Biochemist: The target is the protein archease: MKMKEAGFRFKDHTADILIESWGKDLNEAFEQSALSVMAIISPDLNKIKSEVSKKIALKAEDKEALLFDFLSEFLYIFDVENLIFKTVKVNYIKKTNSNYEISAIAKGEKFNLEKHEIGTEVKAITYSQMKIEENEEKTEINLVVDI

The starting minibinder is: MFREALAEARRKLRALEASGEDPELARKMRRLVQYHARQFEQFQRDGDPPGRKRRREQAMVDRLQGRTAELLA

Structural biologist: All structures and binding effects here are model predictions, so experiments might show something different.

Biochemist: Is the binder mutation L32Y favourable for binding?

Structural biologist: No, it is predicted to be unfavourable. In the starting design, L32 on binder helix 2 rests against target Y76. The mutant has no reliable binding geometry, so I can only infer that tyrosine fits poorly there.

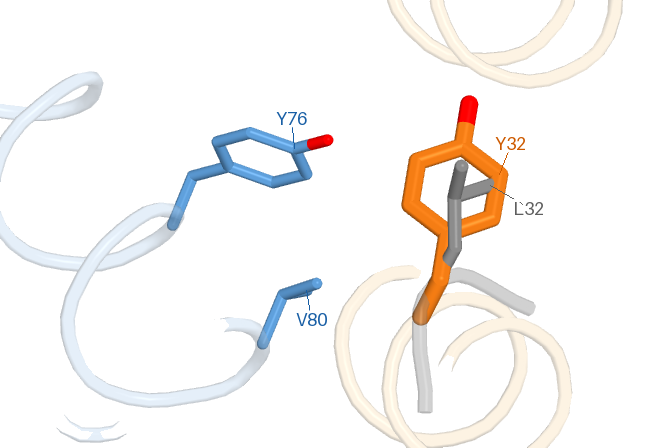
L32Y, with the old side chain in gray, the new one in orange, and target Y76 and V80 in blue. Dashes in these pictures mark polar contacts in a single prediction; the text counts only contacts that most of the models share.

Biochemist: What is the expected effect of R52E/R67K?

Structural biologist: It is expected to diminish binding. Both arginines sit on binder helix 3: R52 forms a salt bridge with target D62 and touches Y127, while R67 pairs with target E73 and touches Y76. The mutant cannot be placed reliably, though glutamate near target D62 could be repelled.

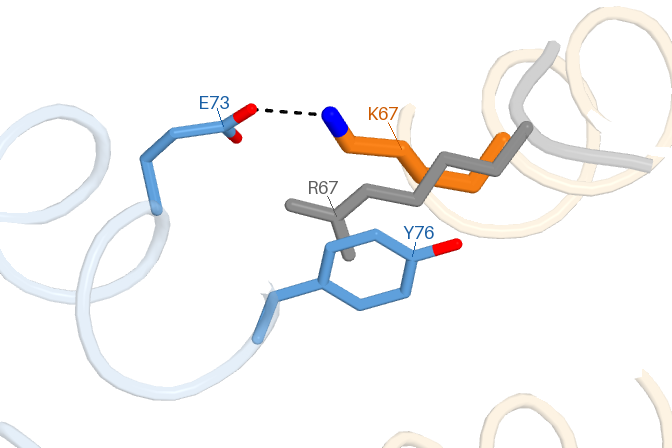
R67K beside target E73 and Y76.

Biochemist: Is R38H/R52N affinity-enhancing, affinity-reducing or neutral?

Structural biologist: Affinity-reducing, by prediction. It replaces R38 on binder helix 2, which pairs with target D79, along with R52. Losing positive charges that face acidic residues may hurt, but the new contacts are uncertain.

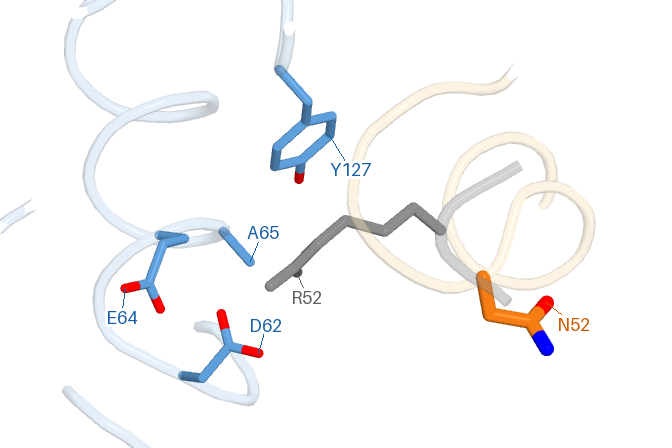
R52N laid onto the earlier pose, near target D62, E64, A65 and Y127.

Biochemist: Is R52V/R56F a favourable change?

Structural biologist: No, it is predicted to be strongly unfavourable. R56, on binder helix 3, lies against target F68, and valine cannot reproduce R52's salt bridge. No dependable complex emerges, and the two effects cannot be separated.

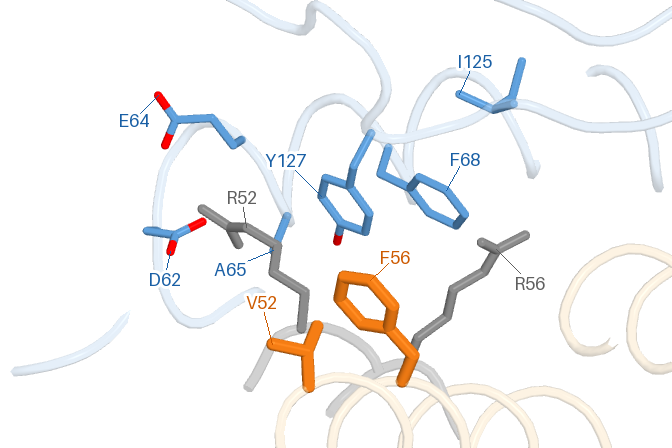
R52V/R56F laid onto the earlier pose, near target D62, F68, I125 and Y127.

Biochemist: What should L32Q/R52Y do to binding?

Structural biologist: It is expected to diminish it sharply. The binder trades the leucine against target Y76 for a polar residue and loses the charge facing target D62. Either could matter, but the mutant's placement is unresolved.

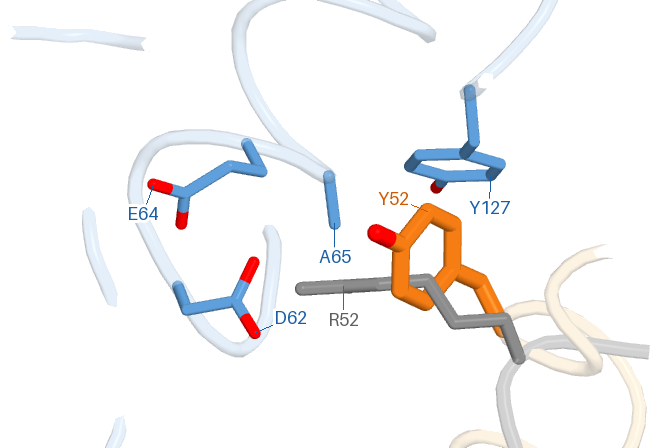
R52Y laid onto the earlier pose, near target D62, E64, A65 and Y127.

Biochemist: How would you classify Y35F/R67F?

Structural biologist: As affinity-reducing in the model, so the starting design stays. Y35 on binder helix 2 contacts target L75, Y76 and D79 and hydrogen-bonds to the backbone of S72. Phenylalanine can supply neither that hydroxyl nor R67's charge, though where the new rings settle is unclear.

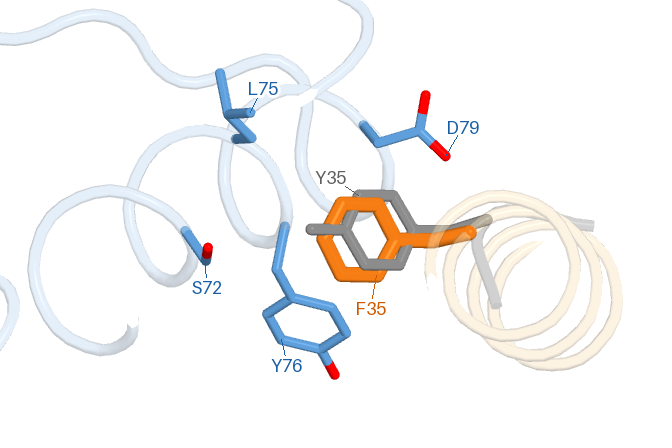
Y35F beside target S72, L75, Y76 and D79.

Biochemist: Is R67H favourable?

Structural biologist: Yes, it is predicted to be strongly favourable, and becomes the best design so far. Histidine exchanges the salt bridge with target E73 for a hydrogen bond and nestles against both E73 and Y76. A compact polar ring may suit this spot better than a long, flexible chain. Elsewhere, binder R56 gains contact with target Y127, while binder R52 loses its bridge to target D62.

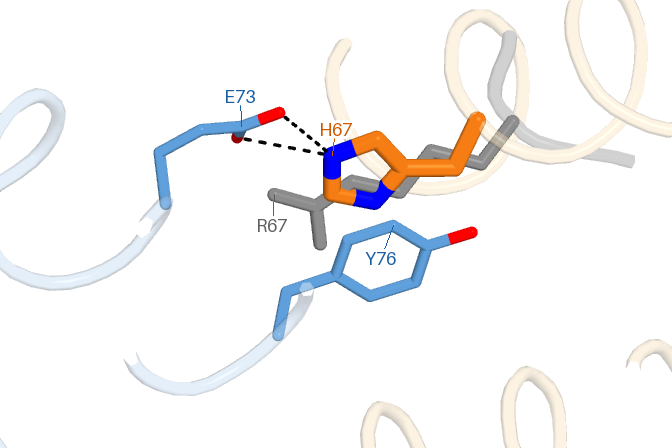
R67H beside target E73 and Y76.

Biochemist: With H67 kept, what do you expect from R52A/E70W?

Structural biologist: I expect much weaker binding. Beforehand, binder R52 leans on target Y127, and E70 on binder helix 3 only grazes target K54. Alanine may remove useful contact, but without a trustworthy complex I cannot rule out the tryptophan.

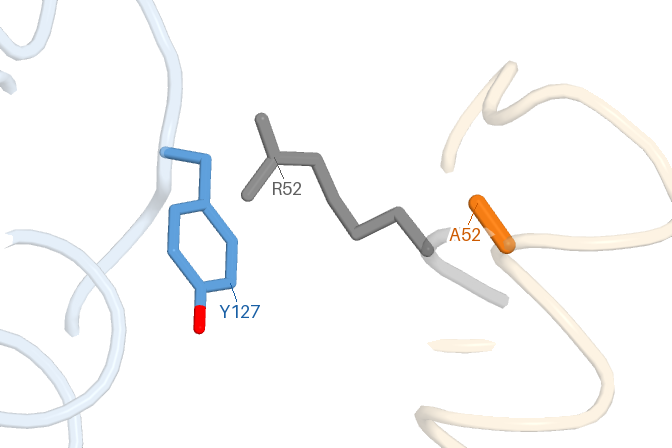
R52A beside target Y127.

Biochemist: Which class does R27N/D48L fall into?

Structural biologist: Affinity-enhancing, by prediction, and both mutations carry forward. On binder helix 2, R27 only skims target V80, and N27 makes no lasting contact. In the binder loop, L48 settles against target Y127, which D48 hardly reaches. Leucine against an aromatic ring plausibly helps, although it is not tested alone. Binder R52 also gains salt bridges to target E61 and D62 and a hydrogen bond to Y127, while binder R31 loses its bridge to target D79.

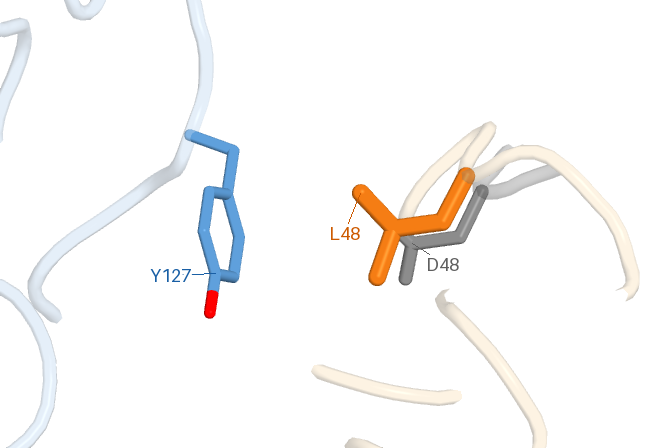
D48L beside target Y127.

Biochemist: Is R56M/H67R favourable for binding?

Structural biologist: No, the prediction is strongly unfavourable. Binder M56 touches target F68 and Y127 but lacks arginine's salt bridge to target D69 and hydrogen bond to Y127. Binder R67 pairs with target E73 again. That reverses a large earlier gain, which probably contributes.

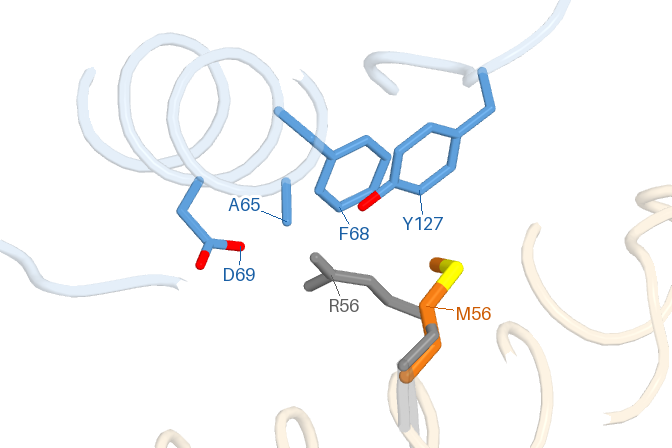
R56M beside target A65, F68, D69 and Y127.

Biochemist: What is the expected effect of R56K alone?

Structural biologist: It is expected to diminish binding. Lysine keeps the contact with target F68 and the bridge to D69, but binder positions 56 and 52 both lose hydrogen bonds to target Y127. Charge alone seems insufficient, and engaging that tyrosine may matter more.

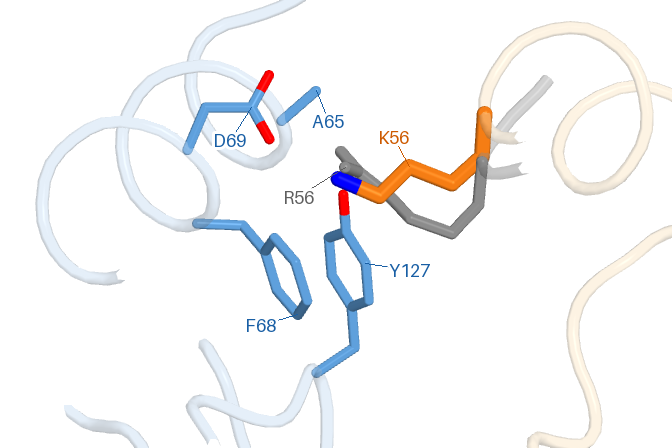
R56K beside target A65, F68, D69 and Y127.

Biochemist: How does R31A/Y35H classify?

Structural biologist: As affinity-enhancing in the model, making it the best design so far. On binder helix 2, A31 keeps contact with target V80 but gives up a hydrogen bond to the backbone of D79. Binder H35 still lies against target L75, Y76 and D79, and hydrogen-bonds to D79 instead of the S72 backbone.

The neighbours adjust too. Binder R38 pairs with target E121, and binder Q39 leaves the target K123 backbone to touch F68 and hydrogen-bond to S72. Binder R52 loses its bonds to target E61 and Y127. The smaller side chains may let the helix seat better, but neither earns the credit alone.

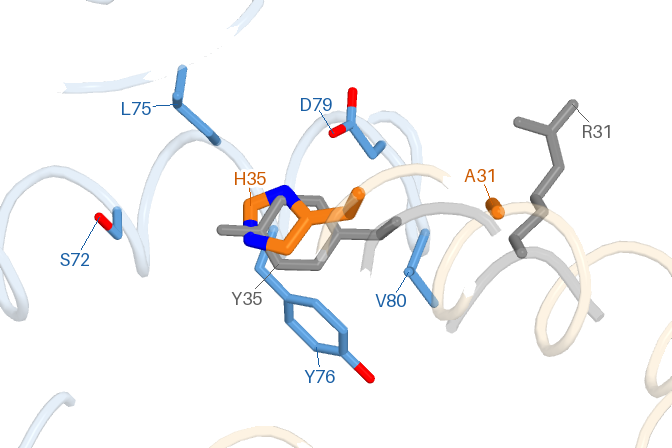
R31A/Y35H beside target S72, L75, Y76, D79 and V80.

Biochemist: Is H36R/R63S a favourable change?

Structural biologist: No, it is predicted to be very unfavourable. Binder position 36 only brushes target Y76 either way. R63 on binder helix 3, however, hydrogen-bonds to the target S72 backbone and pairs with E73, whereas serine makes no stable contact. That loss is the likelier cause. Binder H35 also slips off target Y76, and binder Q39 loses a hydrogen bond to the target I125 backbone.

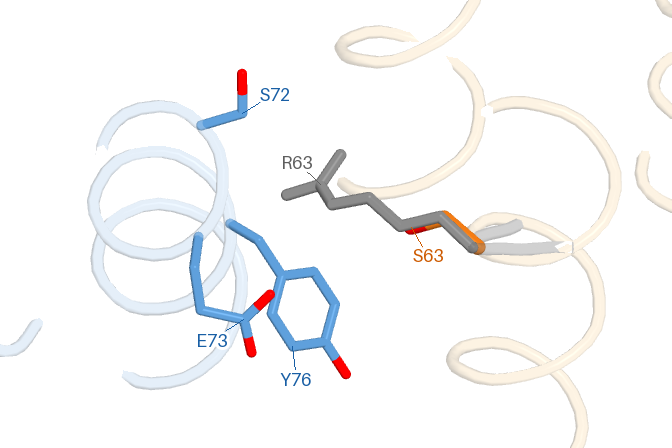
R63S beside target S72, E73 and Y76.

Biochemist: What should K28I/L48V do?

Structural biologist: It is expected to diminish binding greatly. K28 on binder helix 2 touches target V80, and binder L48 touches target Y127, but neither replacement holds its contact. The binder shifts, losing salt bridges to target E121 and D62. These shorter, branched side chains may lack the reach.

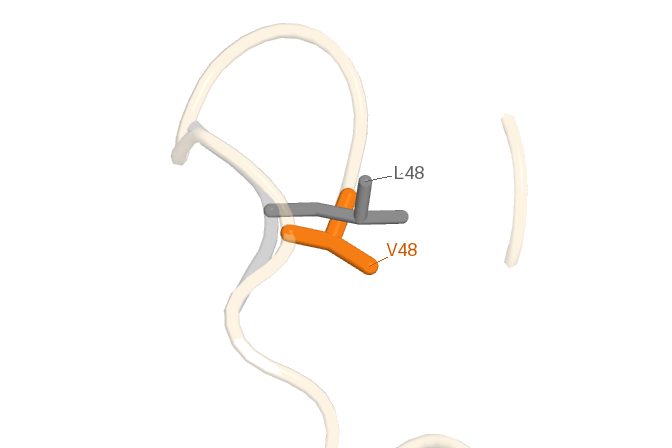
L48V with the earlier binder laid onto the new pose, and no target residue near enough to draw.

Biochemist: Is R56H affinity-enhancing, affinity-reducing or neutral?

Structural biologist: Neutral, by prediction, so R56 stays. In the best design so far, it pairs with target E61 and D69, touches A65 and hydrogen-bonds to Y127. Histidine lies against target A65, F68 and Y127 and hydrogen-bonds to D69 and Y127. Binder R55 takes over the bridge to target E61, which may help compensate.

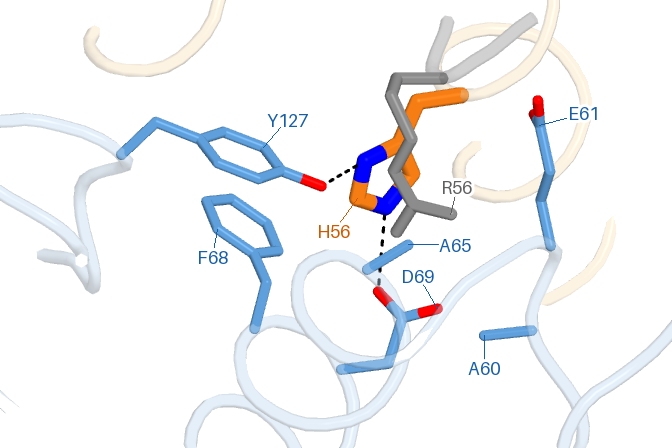
R56H beside target E61, A65, F68, D69 and Y127.

Biochemist: Is L32G/H67W favourable?

Structural biologist: No, it is computed to be strongly unfavourable. Binder G32 scarcely reaches target Y76, and glycine tends to destabilise helices. Binder W67 touches and hydrogen-bonds to target Y76 but lacks histidine's bond to E73. Either mutation could be responsible.

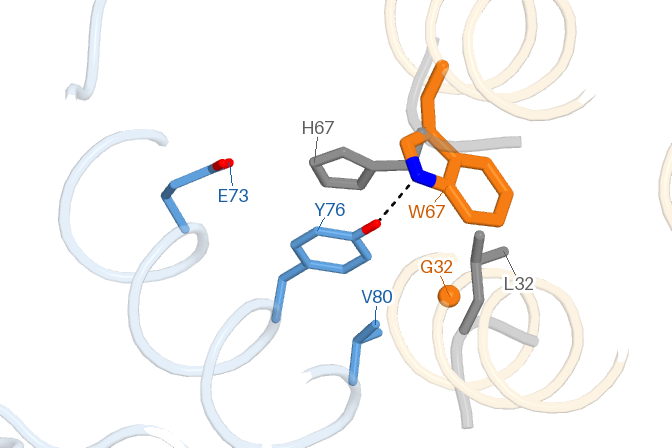
L32G/H67W beside target E73, Y76 and V80.

Biochemist: What effect do you expect from R56I?

Structural biologist: Essentially no effect on binding is expected, and R56 again stays. Isoleucine retains only the contact with target Y127, while binder R52 and R55 pick up target E61. This suggests that position 56 can do without its charge if it still meets the tyrosine.

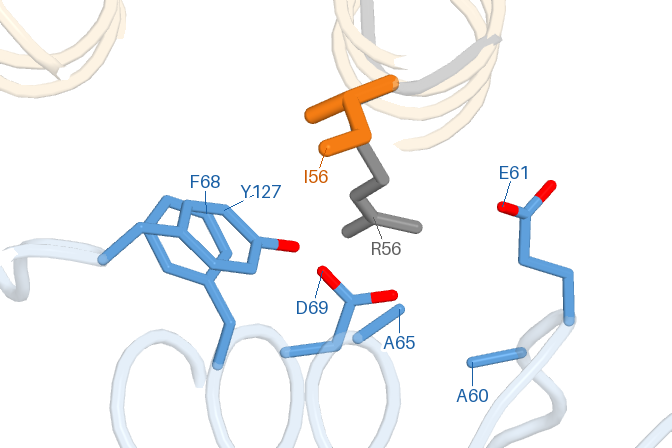
R56I beside target E61, A65, F68, D69 and Y127.

Biochemist: How would you classify K28H/L48R?

Structural biologist: As strongly affinity-reducing in the model. Binder H28 and R48 still touch target V80 and Y127 respectively, so their own contacts do not explain it. The binder loop may be disturbed, since its D46 loses contact with target T126 and a hydrogen bond to the Y127 backbone. Binder R63 also loses its bond to the target S72 backbone while gaining a bridge to D69.

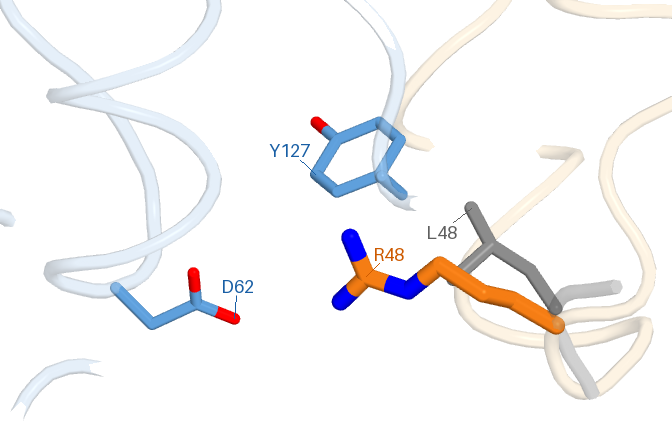
L48R beside target D62 and Y127.

Biochemist: Which design ranks best overall?

Structural biologist: The one carrying R27N/R31A/Y35H/D48L/R67H, predicted to bind far better than the start, with a confidently modelled interface: MFREALAEARRKLRALEASGEDPELANKMRALVQHHARQFEQFQRDGLPPGRKRRREQAMVDRLQGHTAELLA

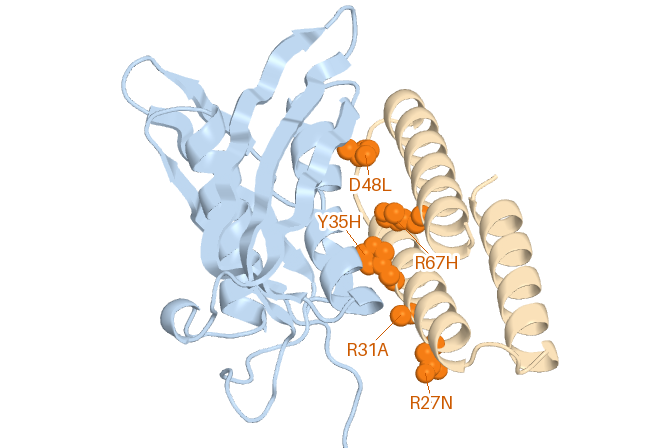
The final complex, with the target in pale blue, the binder in pale orange and the side chains that differ from the start as orange spheres.

Biochemist: What does this target want from a binder?

Structural biologist: The predictions favour close contact around two target tyrosines. Around target Y76, they favour leucine at binder position 32 and compact polar rings at 35 and 67, where histidines hydrogen-bond to target D79 and E73 respectively. Binder K28 and A31 cover nearby target V80. Around target Y127, they favour leucine at binder position 48, alongside binder F43 and D46, and a residue at 56 that reaches the ring, whether arginine, histidine or isoleucine.

Binder arginines 38, 52 and 63 complement the acidic target residues E121, D62 and E73, while binder Q39 and Q42 lie against the target strand at A124.

The predictions disfavour tyrosine at binder position 32, lysine at 56 and arginine at 67. Mutants that replace binder K28, L48, R52 or R63, or put glycine or glutamine at 32, also fare worse, but those all carry paired mutations, so the blame is less certain. Among the gains, only R67H is isolated.